Tuning a nanobody against a Dyadobacter response regulator

The target is a response regulator transcription factor from an unclassified Dyadobacter, possibly a single domain of it.

Target sequence: MFTKREHEVLMLIGKGYNSAVIAEKLFISLETIRKHRANINKKLRQLGAEDVKLNVFAIRYANLNRSTT

Starting nanobody, numbered sequentially like the target: QVQLVESGGGLVQAGGSLRLSCAASGRPVVIFNMGWFRQAQGKEREFVATIFFIIRKTYYTNSVKGRFTISRDDATNTVYLQMNSLKPEDTAIYYCAAANRLNIKRYYSEEFYAYWGQGTQVTVSS

Predicted complex (target, then binder):
């Protein structure tokens, strides 16, 4: 589904952090975050979910995943 | 330990309406979509309808489009199937099903769904 890194990026986007802050929190480059975001968007297209913007998807994804601990 | 409980089935005259409910209970696992399958006597179980929670899209098998509406109550984790203009051909056991993985391309396949209810009988008399 999503890789572990993609999951972490989605959760942080869903909490409202921008890419620069996400890169800092995950100890990776801004270029690496752009690659993760591109890969996430590609998966959303493959899943038929491209008409939901990534930020909206991430908010809803984070809300669903908060209930799994 | 997700448990799905259906309700709302019964006997109704052709042209009538019923509303099925499916409530998820137990310790929640992430559920990405919930839907309904049905099995008429002597036939294989078939997909009826599903609702995806994140993308907020609904899908229906062709024979029920315009007559059945699937909906979700976000607050209660309950999914409903409003069945209008019922026909004798809609007679079946209706099963609620839930998927713990996201794949929009496989919503019609039984093997995709991890959790199932016990089923509720819907009988439409002519």
């Amino acid at each position: 589904m999503f890789t572990k890194r993609e999951h972490e990026v989605l959760m942080l986007i869903g909490k409202g952090y921008n890419s620069a802050v996400i890169a800092e929190k995950l100890f990776i480059s801004l270029e690496t975050i752009r690659k993760h975001r591109a890969n996430i968007n590609k998966k959303l297209r493959q899943l038929g979910a491209e008409d939901v913007k990534l930020n909206v998807f991430a908010i809803r994804y984070a809300n669903l995943n908060r209930s799994t601990t | 330990q997700v448990q799905l409980v259906e309700s709302g089935g019964g006997l109704v005259q052709a042209g009538g309406s019923l509303r099925l409910s499916c409530a998820a209970s137990g310790r929640p696992v992430v559920i990405f979509n919930m839907g309904w399958f049905r099995q008429a006597q002597g036939k294989e179980r078939e997909f009826v309808a599903t609702i995806f929670f994140i993308i907020r899209k609904t899908y229906y098998t062709n024979s029920v489009k315009g007559r059945f509406t699937i909906s979700r109550d976000d607050a209660t984790n309950t999914v409903y199937l409003q069945m209008n203009s019922l026909k004798p051909e809609d007679t079946a056991i209706y099963y609620c099903a839930a998927a713990n993985r996201l794949n929009i391309k496989r919503y019609y396949s039984e093997e995709f769904y991890a959790y199932w209810g016990q089923g509720t009988q819907v009988t439409v008399s002519s």

Nothing here is measured: all structures and binding effects are computational predictions.

Round 1. Do V30Y, I54V and L102F together improve predicted binding over the starting design, our first baseline?

Result: No, they are predicted to make it worse. In the baseline, the binder's Val30 (CDR1) rests against target Leu64 and Asn65, and its Leu102 (CDR3) against target Leu47 and Phe57. Binder Ile54 (CDR2) nestles among target Phe57, Arg60, Tyr61 and Leu64, with a backbone hydrogen bond to Arg60. The variant has no reliable pose. Enlarging two side chains and shrinking another may spoil a largely hydrophobic fit, but no single mutation can be blamed.

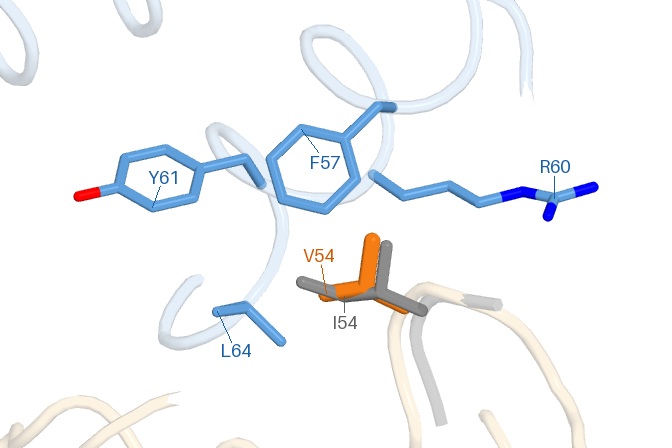
I54V beside target Phe57, Arg60, Tyr61 and Leu64, with the old side chain gray, the new one orange and target residues blue. Dashes in these pictures mark polar contacts in a single prediction; some don't hold up in repeat predictions, and the text doesn't count them.

Round 2. Is the I104L variant expected to bind less well than the baseline?

Result: No, comparable binding is expected. Ile104 in CDR3 lies against target Leu47, Gly48 and Ala49. Leucine trades that packing for a backbone-to-backbone hydrogen bond with Leu47, apparently an even exchange. The baseline stays.

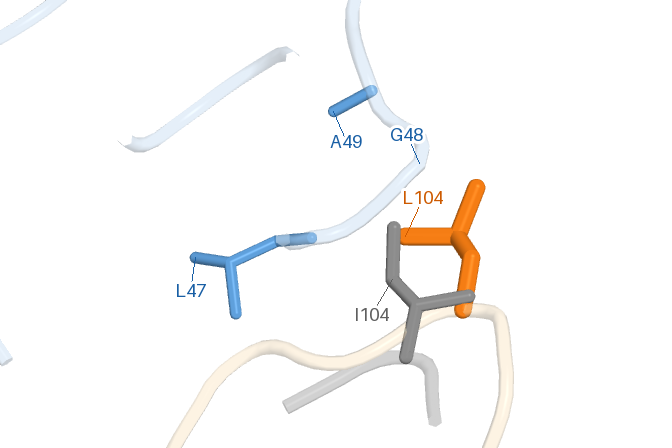
I104L with target Leu47, Gly48 and Ala49.

Round 3. Is the combination of I31L, I54L and R56Y predicted to be favourable or unfavourable for binding?

Result: Unfavourable. Binder Ile31 only grazes target Leu64, while binder Arg56 leans on target Arg60 despite their like charges. Removing that repulsion sounds helpful, yet the variant cannot be placed with confidence. Leucine's different branching may suit position 54 poorly, though the other mutations could equally be responsible.

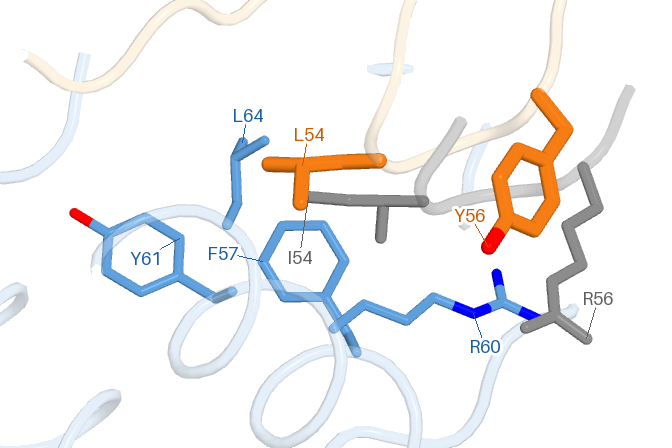
I54L and R56Y with target Phe57, Arg60, Tyr61 and Leu64.

Round 4. Does I54V alone improve predicted binding?

Result: No, it makes predicted binding worse, and no dependable pose emerges. Valine is just one carbon shorter than isoleucine, which suggests that the binder needs the full reach of Ile54 to pack among target Phe57, Arg60, Tyr61 and Leu64.

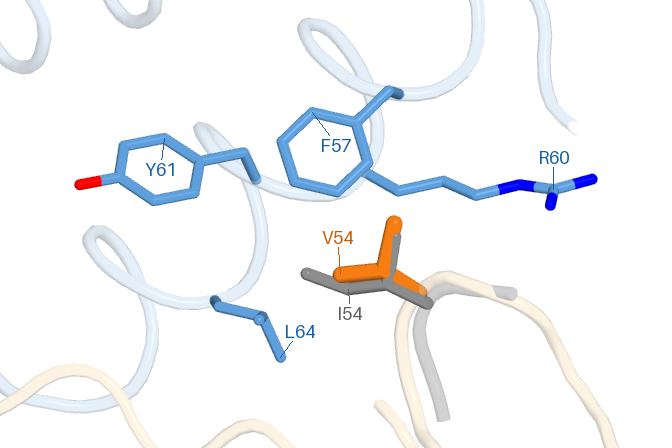
I54V with target Phe57, Arg60, Tyr61 and Leu64.

Round 5. Is the I55G variant expected to bind less well than the baseline?

Result: Yes, much weaker binding is predicted. Ile55 in CDR2 covers Ala49 and Val52 on a target loop, and with glycine the pose becomes uncertain. Losing the side chain probably uncovers this small nonpolar patch, and may also loosen the binder's loop next to Ile54.

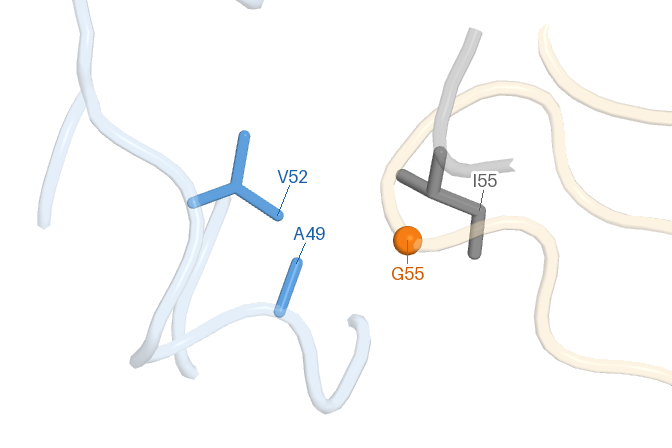
I55G with target Ala49 and Val52.

Round 6. State whether F32Y with R101G is predicted to be favourable or unfavourable.

Result: Favourable. Neither Phe32 in CDR1 nor Arg101 in CDR3 makes a lasting contact with the target. Tyr32 now packs against target Leu64, while Gly101 still makes no steady contact. The tyrosine offers the visible explanation, but glycine could help by letting CDR3 settle differently, so the credit cannot be divided. Both mutations enter the baseline.

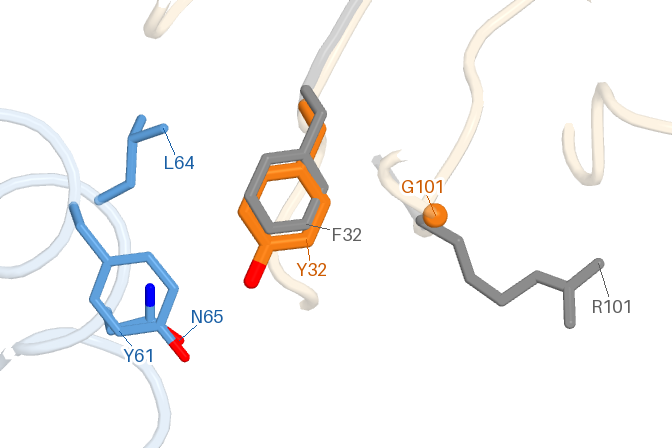
F32Y and R101G with target Tyr61, Leu64 and Asn65.

Round 7. Does K105R improve predicted binding?

Result: No, it is roughly neutral. Lys105 in CDR3 only brushes target Gln46. Arginine, with its broader hydrogen-bonding group, bonds to the backbone of that residue, and binder Tyr32 gains packing against target Tyr61. The added contacts bring no clear benefit, and the baseline keeps lysine.

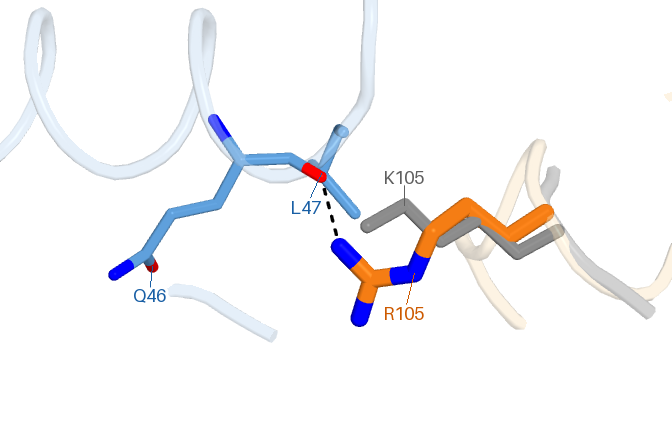
K105R with target Gln46 and Leu47.

Round 8. Is a variant with L102Y and I104W expected to bind less well than the baseline?

Result: Yes, weaker binding is expected. Binder Leu102 now sits against target Phe2 and Leu47, and tyrosine keeps those partners while adding a backbone-to-backbone hydrogen bond with Met1. At binder position 104, tryptophan shifts the packing from target Leu47 and Gly48 to Gln46 and Leu47. These contacts do not explain the decline, although one or both rings may be too bulky.

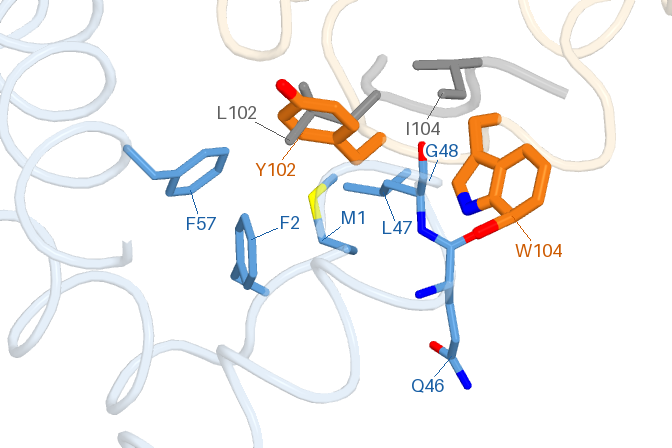
L102Y and I104W with target Met1, Phe2, Gln46, Leu47, Gly48 and Phe57.

Round 9. Is I55K predicted to be favourable or unfavourable?

Result: Strongly unfavourable. In this baseline, binder Ile55 touches target Val52, and the lysine variant has no trustworthy pose. Although target Glu50 and Asp51 lie on the same loop, a long, charged side chain seems a poor substitute for compact packing.

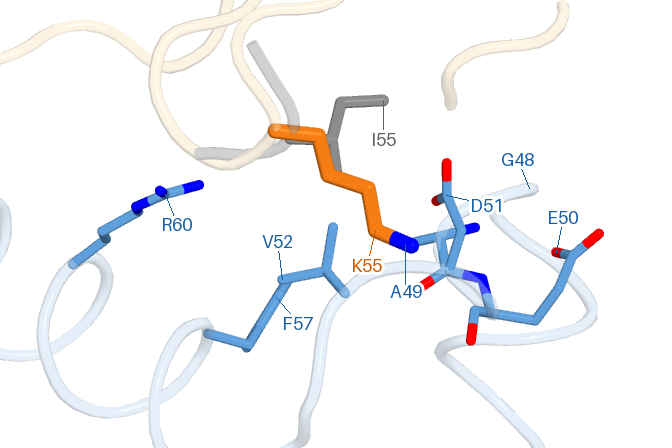
I55K laid onto the earlier design's pose, with target Gly48 through Val52, Phe57 and Arg60.

Round 10. Do I55T, I104L and K105R together improve predicted binding?

Result: Yes. Binder Thr55 contacts target Ala49 as well as Val52. Like isoleucine, and unlike glycine or lysine, threonine branches close to the backbone, which may be what this spot needs. Binder Leu104 forms its backbone hydrogen bond with target Leu47 and packs against Gly48. Binder Arg105 bonds to the backbone of target Arg45 and Gln46, lies along Leu47 and Gly48, and makes a salt bridge with Glu50. Elsewhere, binder Tyr32 picks up target Met1 and Tyr61, and binder Asn103 picks up Leu47.

I104L and K105R were each neutral on earlier baselines, so the gain could come from threonine or from the combination. All three are carried forward.

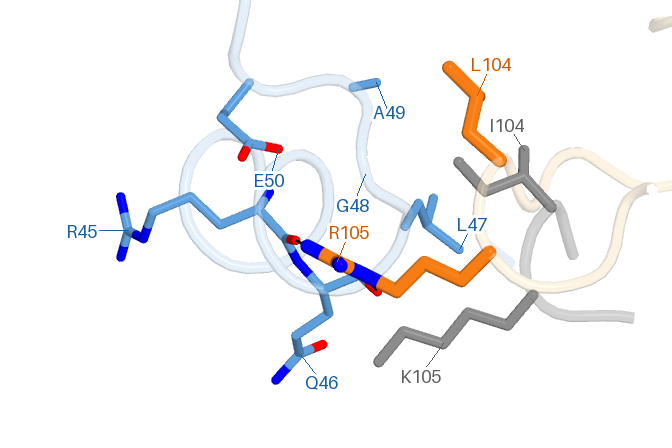
K105R and I104L with target Arg45 through Glu50.

Round 11. Is I54V expected to weaken binding on this baseline?

Result: Yes, much weaker binding is predicted. Binder Ile54 still holds target Phe57, Arg60, Tyr61 and Leu64, and shortening it again leaves no convincing pose. The contacts gained elsewhere apparently cannot make up for it.

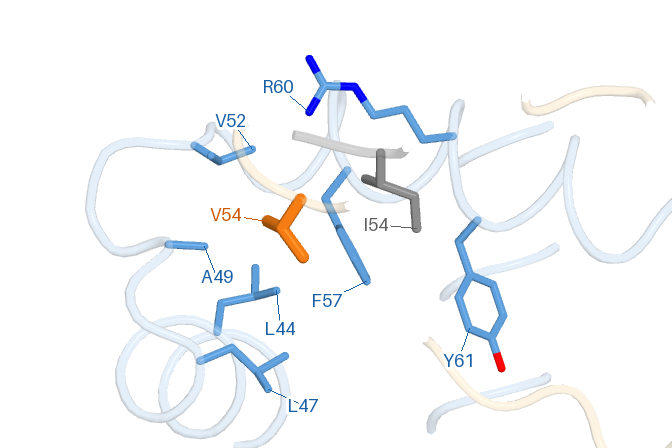
I54V with target Leu44, Leu47, Ala49, Val52, Phe57, Arg60 and Tyr61.

Round 12. State whether Y108S is predicted to be favourable or unfavourable.

Result: Favourable. Neither tyrosine nor serine at this CDR3 position has a steady target contact. Binder Leu104 gains packing against target Ala49, while binder Arg105 loses its salt bridge with target Glu50. The effect is presumably indirect, perhaps through the loop's shape, and the salt bridge looks dispensable. Ser108 joins the baseline.

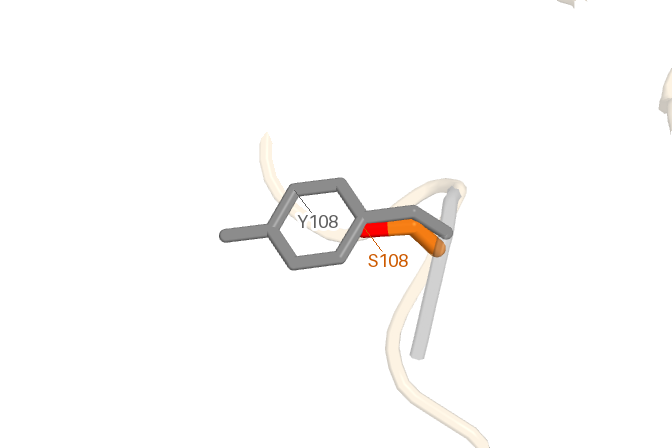
Y108S, with no target residue close enough to be drawn.

Round 13. Do V30W, N103I and L104W together improve predicted binding?

Result: No, they are predicted to make it far worse. In the baseline, binder Val30 meets target Leu64 and Asn65, binder Asn103 meets Leu47, and binder Leu104 bonds to the Leu47 backbone while covering Gly48 and Ala49. The variant cannot be reliably positioned. Crowding by the tryptophans is plausible, as aromatics at 30 and 104 also featured in earlier setbacks, but neither has been tested alone.

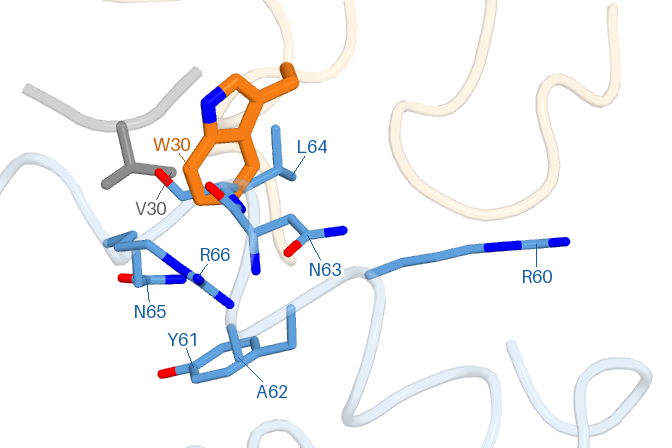
V30W laid onto the earlier design's pose, with target Arg60 through Arg66.

Round 14. Is the N100D variant expected to bind less well than the baseline?

Result: Yes, far weaker binding is expected. Neither residue at this CDR3 position steadily touches the target, yet packing is lost between binder Tyr32 and target Met1, binder Leu102 and target Phe57, and binder Arg105 and target Gly48. Asn100 may support the binding loops in a way that a similarly sized but negatively charged aspartate cannot.

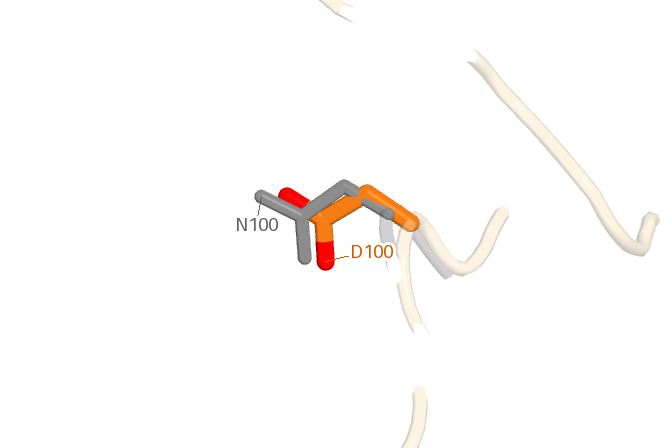
N100D, with no target residue near enough to be drawn.

Round 15. Is P28T predicted to be favourable or unfavourable?

Result: Neither; it looks neutral. Pro28 in CDR1 makes only glancing contact with target Thr68, and threonine makes none that persists. Little seems to be at stake at this edge of the interface, and proline stays.

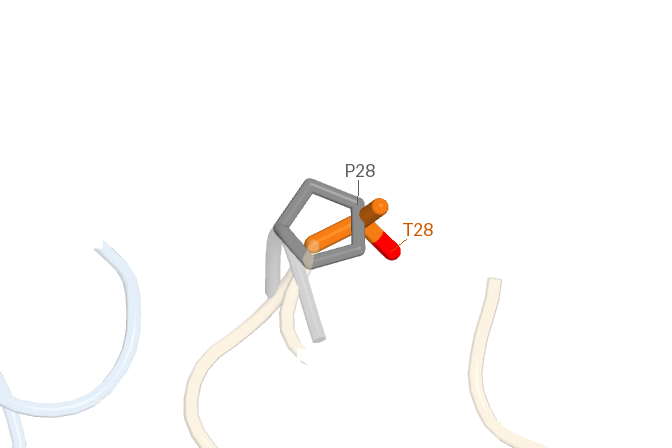
P28T, with no target residue close enough to be drawn.

Round 16. Do S109R and E110P together improve predicted binding?

Result: No, they are predicted to make it worse. These CDR3 positions lack steady target contacts both before and after, so the interface offers no explanation. Proline's rigidity or the shift toward positive charge might disturb the loop. The baseline is unchanged.

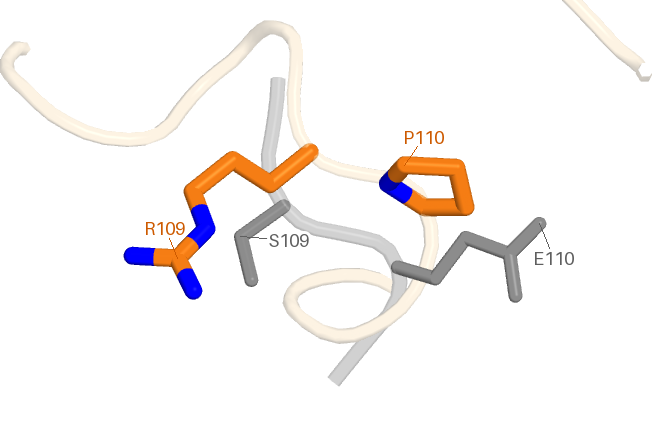
S109R and E110P, with no target residue near enough to be drawn.

Round 17. Is the R105F variant expected to bind less well than the baseline?

Result: No, comparable binding is predicted. Binder Arg105 bonds to the backbone of target Arg45 and Gln46 and touches Gly48. Phenylalanine gives up the hydrogen bonds but packs across Gln46, Leu47 and Gly48, while binder Leu104 loses target Ala49. Packing appears able to replace the polar contacts here. Arginine is retained.

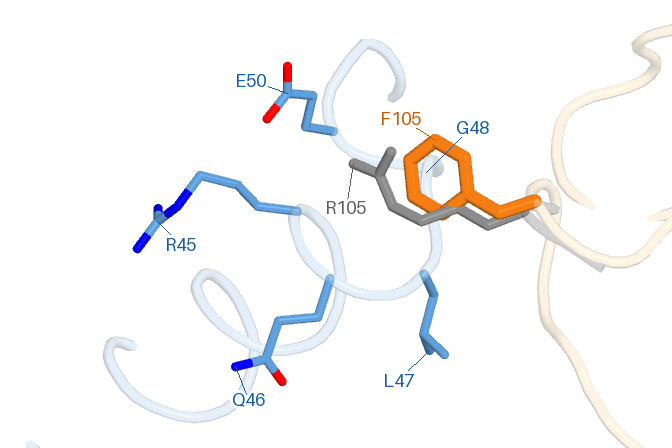
R105F with target Arg45, Gln46, Leu47, Gly48 and Glu50.

The best design overall is the baseline from round 12, carrying F32Y, I55T, R101G, I104L, K105R and Y108S. It is predicted to bind far better than the starting nanobody, with a confidently modelled interface.

Best design: QVQLVESGGGLVQAGGSLRLSCAASGRPVVIYNMGWFRQAQGKEREFVATIFFITRKTYYTNSVKGRFTISRDDATNTVYLQMNSLKPEDTAIYYCAAANGLNLRRYSSEEFYAYWGQGTQVTVSS

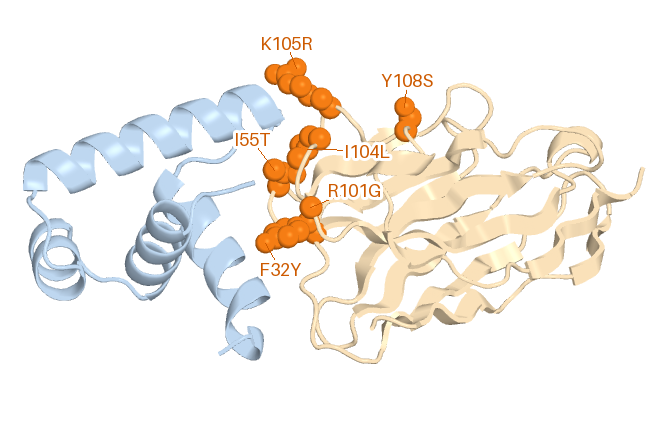
The whole final complex, with the target pale blue, the binder pale orange and side chains that differ from the start as orange spheres.

What does this target want from a binder? On its helical surface at Phe57, Arg60, Tyr61 and Leu64, the predictions favor a full-length isoleucine at binder position 54. Binder Val30 and Phe53 add packing on target Leu64, and binder Tyr32 contacts Met1, Tyr61 and Leu64 while hydrogen bonding to Asn65. At target Ala49 and Val52, they favor a compact, branched residue such as threonine or isoleucine at position 55, with binder Lys57 nearby pairing with target Asp51.

Around target Leu47, the predictions favor medium-sized aliphatic side chains at binder positions 102 and 104, and accept arginine or phenylalanine at 105. Away from direct contact, they favor asparagine at 100 and serine at 108. They argue against valine at 54, glycine or lysine at 55, and aspartate at 100. Aromatics at 30, 102 and 104, and the pairing of Arg109 with Pro110, also call for caution, though that evidence comes only from combined mutations.